Side-chain changes in a nanobody designed against a nucleoside 2-deoxyribosyltransferase

The starting design was a 126-residue nanobody, modelled with all three of its binding loops (CDRs) against nucleoside 2-deoxyribosyltransferase from a Patescibacteria bacterium. All structures and binding outcomes described here were computed; none was measured.

Target sequence: MLIYFCATTSQSQTYQQSYLEIIQTIEKLGHKVVYEPTEENTRQQQQTMSPTERQAYYRKFLQHINKCDMVIAEVSYPSSINIGYRISIALEKNKPVLALHAKDKASPFLDGNISDRFLYEEYSPSTLKKTIERALNFAEQHTDARFNFFISPRHINFLDFISRKRKIPKSVYLRELIERDKLANHDYNE

Starting nanobody: EVQLQASGGGLVQAGGSLRLSCAASGRIPGSTVIAWFRQAPGKEREFVTAILWDGLILSYTDSVKGRFTISRDNAKNTVYLEMNSLKPEDTAVYYCATLDDGLVSSNYKPEDFDYWGQGTQVTVSS

Predicted starting complex, target first:
Amino acid sequence: MLIYFCATTSQSQTYQQSYLEIIQTIEKLGHKVVYEPTEENTRQQQQTMSPTERQAYYRKFLQHINKCDMVIAEVSYPSSINIGYRISIALEKNKPVLALHAKDKASPFLDGNISDRFLYEEYSPSTLKKTIERALNFAEQHTDARFNFFISPRHINFLDFISRKRKIPKSVYLRELIERDKLANHDYNE
Amino acid sequence: EVQLQASGGGLVQAGGSLRLSCAASGRIPGSTVIAWFRQAPGKEREFVTAILWDGLILSYTDSVKGRFTISRDNAKNTVYLEMNSLKPEDTAVYYCATLDDGLVSSNYKPEDFDYWGQGTQVTVSS
Repeated sequence: MLIYFCATTSQSQTYQQSYLEIIQTIEKLGHKVVYEPTEENTRQQQQTMSPTERQAYYRKFLQHINKCDMVIAEVSYPSSINIGYRISIALEKNKPVLALHAKDKASPFLDGNISDRFLYEEYSPSTLKKTIERALNFAEQHTDARFNFFISPRHINFLDFISRKRKIPKSVYLRELIERDKLANHDYNE
Repeated sequence: EVQLQASGGGLVQAGGSLRLSCAASGRIPGSTVIAWFRQAPGKEREFVTAILWDGLILSYTDSVKGRFTISRDNAKNTVYLEMNSLKPEDTAVYYCATLDDGLVSSNYKPEDFDYWGQGTQVTVSS
């Protein structure tokens, strides 16, 4: 897959090792990375762009979002408005998003987003690979066909409960159930 | 269009040090990859190291890890290659190149790069 990775330049010196570990983990899992810092160079350099140059810069961002299969963003508090904007555009374009934060750097606002395509996860050096692997599997499954059916209020109420308890989207819970039953059916061939 | 000027090569004895410079002209977006390549006599250009203009160091080829350091100077619009513990097998023409498509990698090929500076000769005597 092609992964769009974004992170704030205002914290790049503080988090340089973390950003590199994220990029390398994605590559080691067999995927390609487009990395775009959310604030290029300095604010002064951005302010010297002509209107045409600003439009070309924004168009390049949209091209990368449209081509990518998933967005991964480093959003450790405090983060930049440009990361939040890029996440919103990606979700509007139905791209899966993994937002990563370091320990004690979560934002309660982002944690409140229960979109089916949005994952908000704490990471550390020991958990990063597993977190990215789970998110990449989630993203690959989001290119699947839409399937709709009627569901009873009793089942919806349980989905609401278990989704809140486990802090996962209802769709993730359902896919985990399907995967568990698939693995139990030894006569099924993929 | 970014123009590149590589400099700082020369003759040095094995175990010595050199610092190469790659001066860039014009505006450089933070997502621009600046890389060092080298070409020994009779061989193809090979990747040495790369840095993003925002300061993120991407990788070093295994043969230079721990001996070479890439860095950036914002004020001078310049990327440096600090070469220590030089060996005769480091003898080559060193080139800097840029790539501005946002794609990052731990291992680049010369074909991936859009713009190239002129080379600077590094000679390491035994």

Numbering runs sequentially along each chain, without an antibody scheme. In CDR3, G102 and V104 paired backbone to backbone with target strand residues Y35 and V33, while the backbones of D100, D101 and S106 hydrogen-bonded to target K60, H64 and E27, respectively. In CDR2, L52 rested on target Y35, D54 hydrogen-bonded to it, and G55 and L56 met target Q16. R27 of CDR1 reached target T48 and M49. Every change was made in the nanobody, on the running best.

Trial 1. Changing L to K at position 52, L to F at position 103 and V to P at position 104 gave a far poorer predicted binder. L52 and V104 had both lain against target Y35, and the variant could not be placed reliably. Proline lacks the amide hydrogen used in strand pairing, and lysine adds charge beside an aromatic ring, so either could have been responsible.

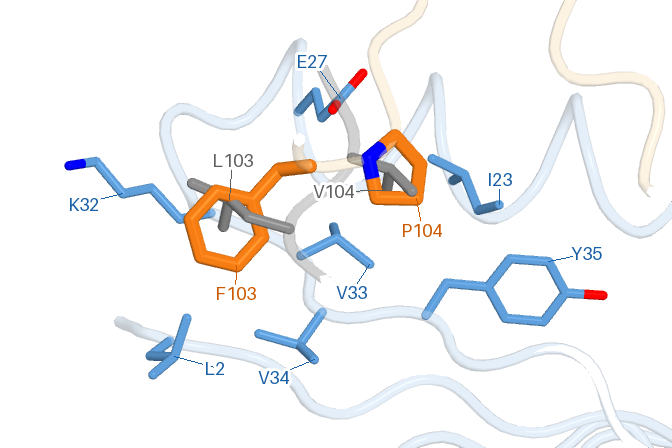
V104P and L103F near target V33, V34 and Y35, with old side chains gray, new ones orange and target residues blue. Each close-up shows one of several predicted models, with close polar atoms joined by dashes; the discussion ignores those that don't recur across predictions.

Trial 2. R to M at position 27, in CDR1, scored above the starting design in the prediction and became the running best. Arginine's hydrogen bonds to target T48 disappeared, and methionine found no lasting partner. Elsewhere, binder P29 gained contact with target M49, and binder D54 with target N41. Releasing the arginine may have let the loops settle more favorably.

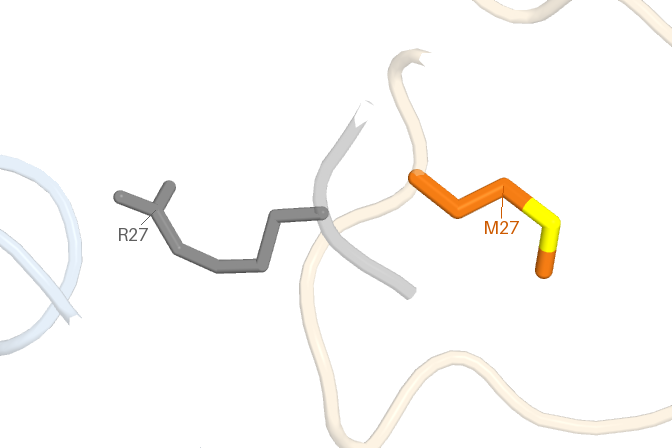
R27M, with the old binder laid onto the new pose and no target residue close enough to draw.

Trial 3. With L to K at position 52, D to L at position 54 and S to R at position 105, the design ranked far lower in the prediction. Its pose was uncertain. Leucine cannot reproduce the side-chain hydrogen bond from D54 to target Y35, and lysine again replaced a nonpolar neighbor of that ring, though neither effect was isolated.

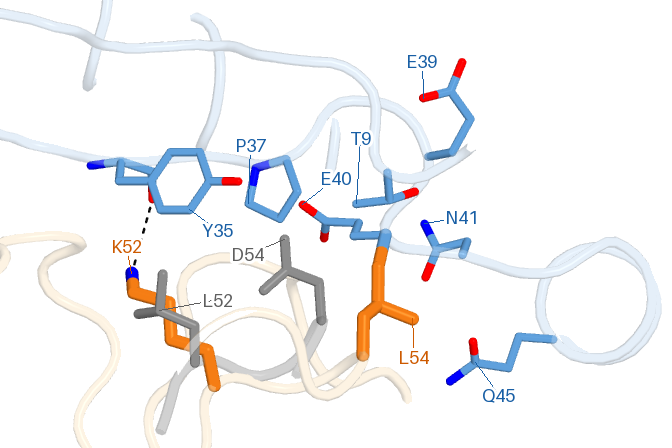
D54L and L52K beside target Y35, P37 and N41.

Trial 4. P to G at position 29 and L to F at position 56 came out far behind in the prediction. P29 had touched target Q45 and M49, and L56 target Q16 and Y35; no dependable pose remained. Glycine removes contact surface and loosens a loop, while phenylalanine may have been too bulky.

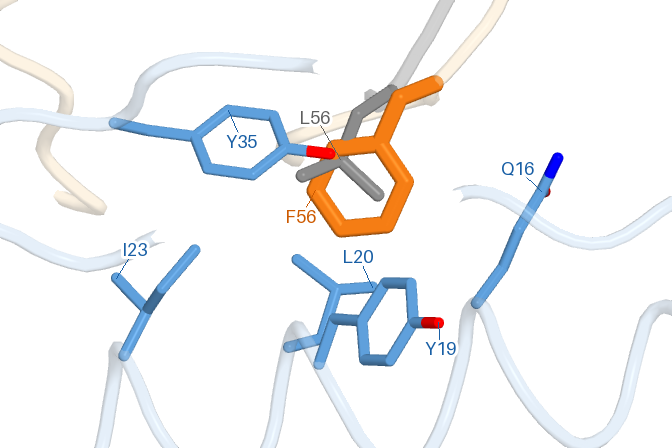
L56F among target Q16, Y19, L20 and Y35.

Trial 5. The single change V to N at position 104 produced a far poorer predicted binder. Valine had nestled against target I23, V33 and Y35 while its backbone paired with V33. The variant had no trustworthy placement. Asparagine is similar in size but polar and less inclined to form strands, which suggests that this site needs a hydrophobic, strand-favoring residue.

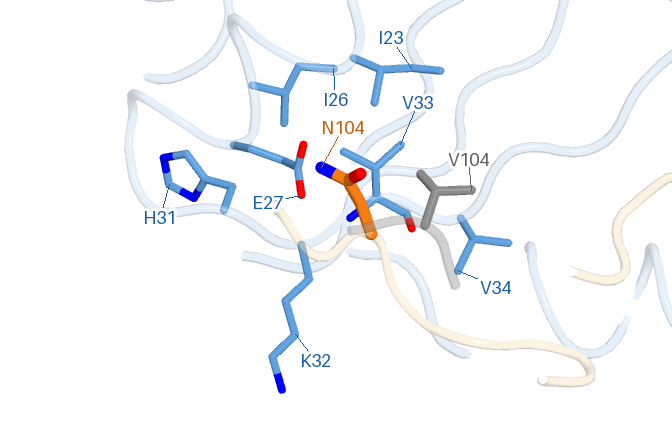
V104N laid onto the earlier design's pose, near target I23, E27 and V33.

Trial 6. D to S at position 100 with S to D at position 105 scored far below the running best in the prediction. The backbone bond from D100 to target K60 could not be assessed, because the pose was unresolved. Removing an acid near K60 and adding one near target E27 could both be electrostatically unfavorable.

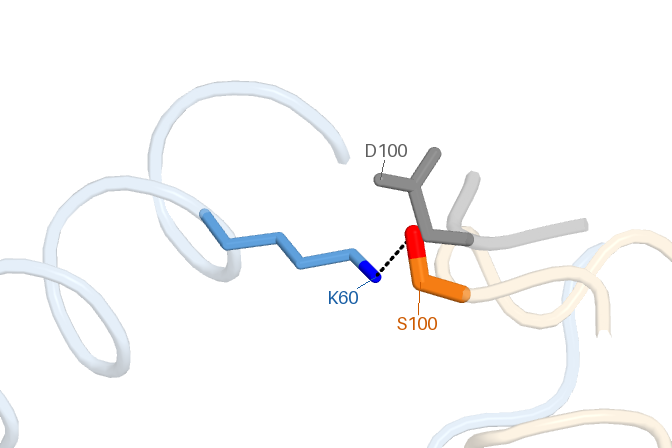
D100S beside target K60.

Trial 7. After L to T at position 58 and L to Y at position 103, the design ranked lower in the prediction. L58 had only grazed target L20 and Q24, and L103 had leaned on target K32. Both replacements add a hydroxyl and alter shape, but without a reliable pose the cause remained open.

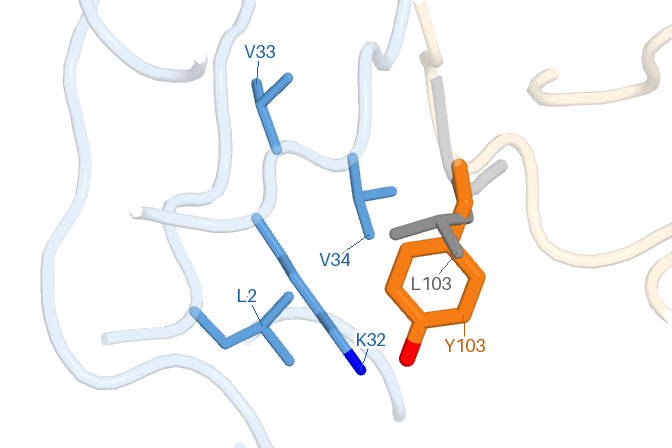
L103Y near target L2, K32, V33 and V34.

Trial 8. V to F at position 104 and S to P at position 105 fell far behind in the prediction. No convincing pose emerged. Phenylalanine kept the hydrophobic character of V104 but may not fit against target I23, V33 and Y35, and proline could distort the adjoining strand pairing.

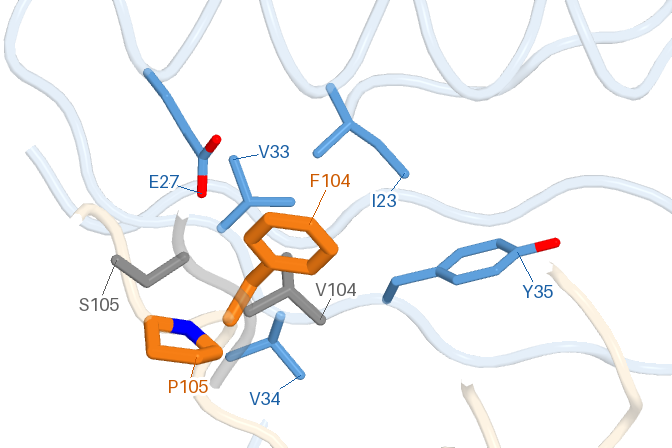
V104F and S105P near target I23, E27, V33 and Y35.

Trial 9. L to V at position 58, in CDR2, scored far below the running best in the prediction. The modelled complex became unreliable, although leucine had merely brushed target L20 and Q24. Such faint contacts do not explain the loss; leucine may help hold the nanobody's own loops in shape.

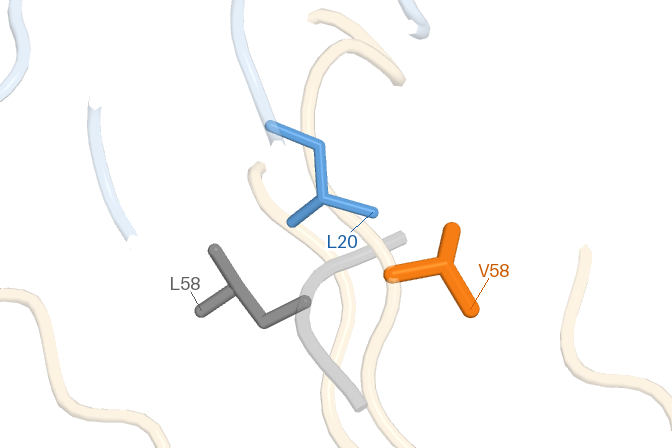
L58V laid onto the earlier design's pose, beside target L20.

Trial 10. Combining L to F at position 58 with D to P at position 100 yielded a poorer predicted binder. The pose was again doubtful. Like the smaller residues before it, phenylalanine may not reproduce leucine's fit, while proline removes a charge and constrains the backbone that had bonded to target K60.

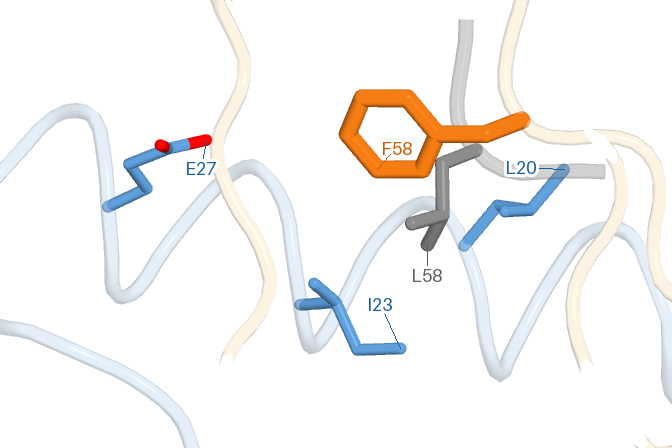
L58F near target L20, I23 and E27.

Trial 11. G to D at position 55 and L to P at position 58 ranked far lower in the prediction. G55 had lightly touched target Q16, and the variant found no settled placement. Glycine permits turns that other residues strain to adopt, and proline restricts the backbone, so either change could have deformed CDR2.

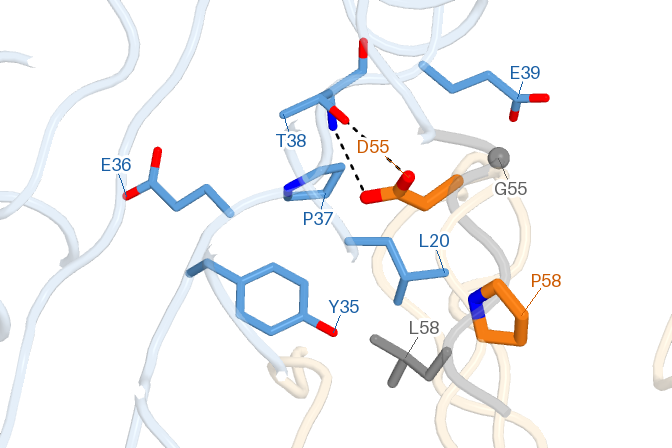
G55D and L58P with target L20, Y35, E36 and P37.

Trial 12. The prediction put S to N at position 31 with L to Y at position 56 far behind the running best. S31 had only skimmed target K60, whereas L56 had rested on target Q16 and Y35. As in trial 4, an aromatic ring here accompanied an uncertain pose, suggesting limited room, though both trials included another change.

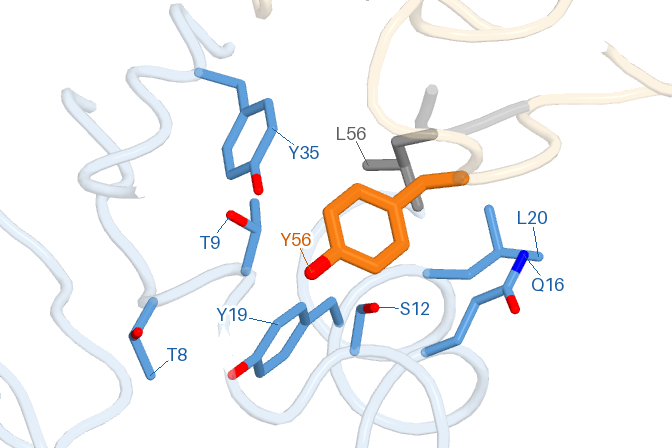
L56Y among target Q16, Y19, L20 and Y35.

Trial 13. P to F at position 29 and G to L at position 30 came out ahead in the prediction, and both were carried forward. F29 lay against target M49 and Y57, where proline had met Q45 and M49. Glycine had scarcely reached target Y57, but L30 pressed against Y57 and K60 and bonded to K60 through its backbone. Framework residue N74 also gained a hydrogen bond to the backbone of target N41. The larger hydrophobic pair probably covered this patch better, although their contributions cannot be separated.

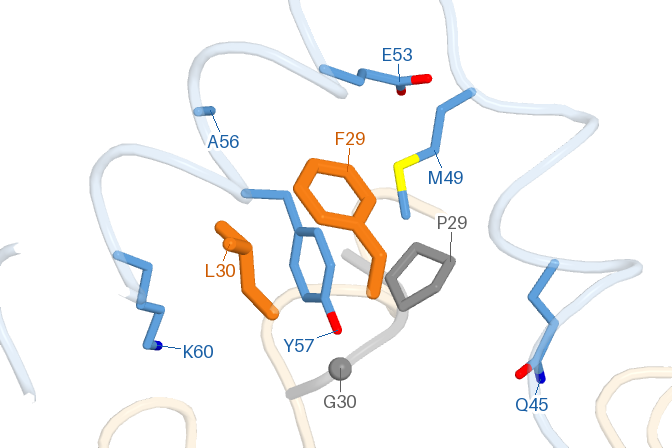
P29F and G30L against target M49, Y57 and K60.

Trial 14. G to H at position 55 with D to Q at position 100 scored below the new running best in the prediction. H55 only brushed target Q16 and N41, and Q100 kept the backbone bond to target K60. However, binder F29 lost target M49, and L30 left K60 for target T42, Q46 and M49. Losing glycine's flexibility or aspartate's charge may have shifted how the nanobody sat.

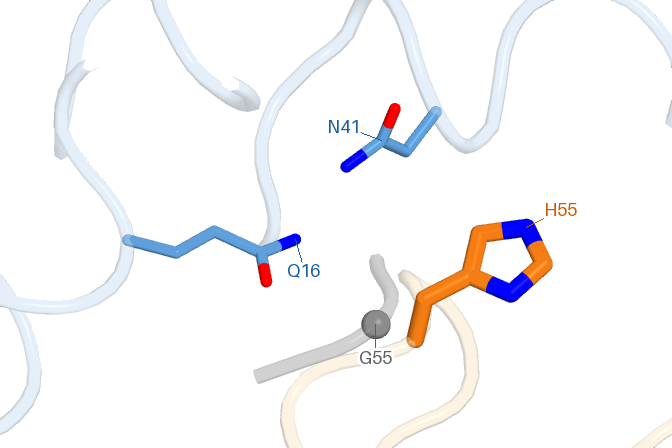
G55H beside target Q16 and N41.

Trial 15. The CDR3 changes L to G at position 99, L to V at position 103 and F to L at position 113 made a better predicted binder, which became the running best. Positions 99 and 113 had no persistent target contact before or after, and position 103 remained marginal, near target V33 and V34. Elsewhere, binder T32 gained contact with target Y35, and binder W53 with target T42 and Q45. The smaller side chains may together have let the loops seat more closely.

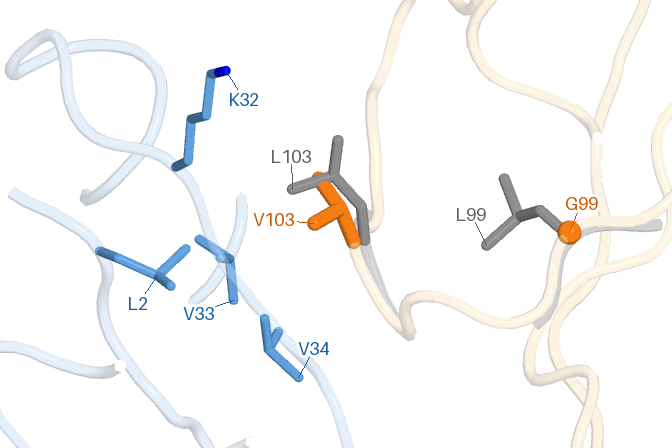
L103V and L99G, with target L2, K32, V33 and V34.

Trial 16. D to S at position 54, L to V at position 56 and S to L at position 105 ranked lower in the prediction. S54 still hydrogen-bonded to target Y35, but lost P37 and traded a backbone bond to target N41 for one to S12. V56 touched target Y19 and L20 as well as Q16, while L105 hardly engaged target E27. Binder W53 lost target T42 and Q45, and binder N74 its backbone bond to Q45, losses that perhaps outweighed the new contacts.

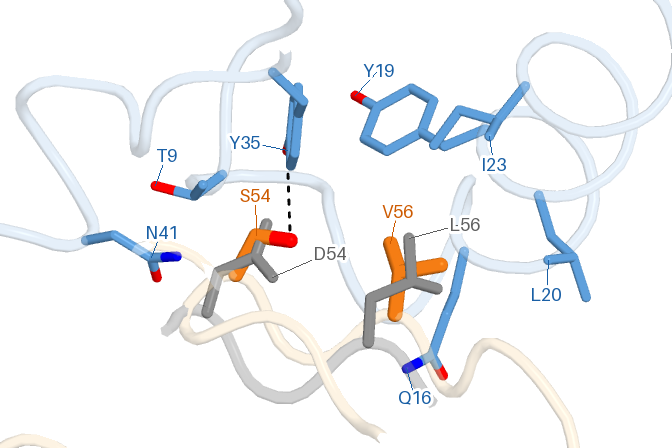
D54S and L56V near target Q16, Y19, L20, Y35 and N41.

Trial 17. S to T at position 106 ranked about level with the running best in the prediction and was not kept. Threonine preserved both the backbone and side-chain hydrogen bonds to target E27, consistent with its retained hydroxyl. Binder T32 lost contact with target Y35 at no evident cost.

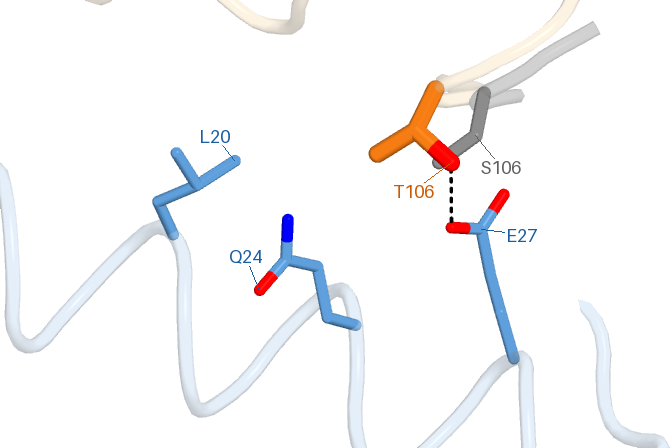
S106T near target L20, Q24 and E27.

The best design overall came from trial 15 and carried M27, F29, L30, G99, V103 and L113. It ranked far higher than the start in the prediction, although its modelled interface was only moderately confident.

Final nanobody: EVQLQASGGGLVQAGGSLRLSCAASGMIFLSTVIAWFRQAPGKEREFVTAILWDGLILSYTDSVKGRFTISRDNAKNTVYLEMNSLKPEDTAVYYCATGDDGVVSSNYKPEDLDYWGQGTQVTVSS

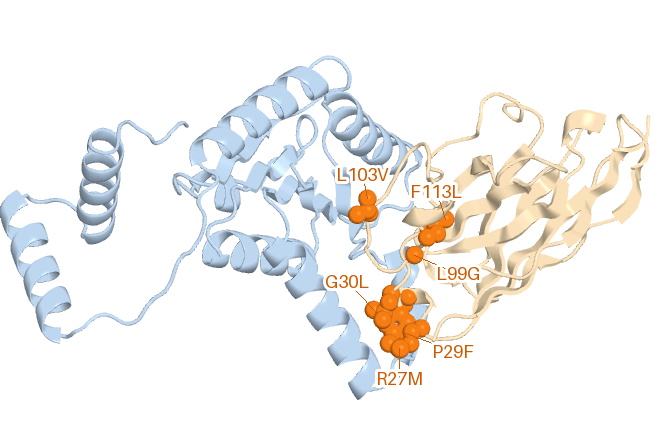
The final complex, target pale blue and binder pale orange, with side chains that differ from the start as orange spheres.

The predictions favor a binder that pairs with the target's V33 to Y35 strand through G102 and V104, with a compact hydrophobic side chain at position 104. Around target Y35, they favor nonpolar L52 and hydrogen-bonding D54, with W53 covering target P37, T42 and Q45. The patch at target M49 and Y57 appears to suit large hydrophobic residues at binder positions 29 and 30, and methionine was preferred to arginine at 27. Polar contacts complete the site: D100 and D101 to target K60 and H64, a small hydroxyl residue at 106 to target E27, and N74 to target N41 and Q45. Smaller residues at 99, 103 and 113 were favored as a group.

The clearest changes to avoid, on these predictions, are asparagine at 104 and valine in place of L58, each unfavorable alone. Aromatics at 56, 103 or 104, lysine at 52, new prolines in CDR2 or CDR3, and replacement of G55, D100 or S105 also fared poorly, but only in combinations, so their individual costs remain uncertain.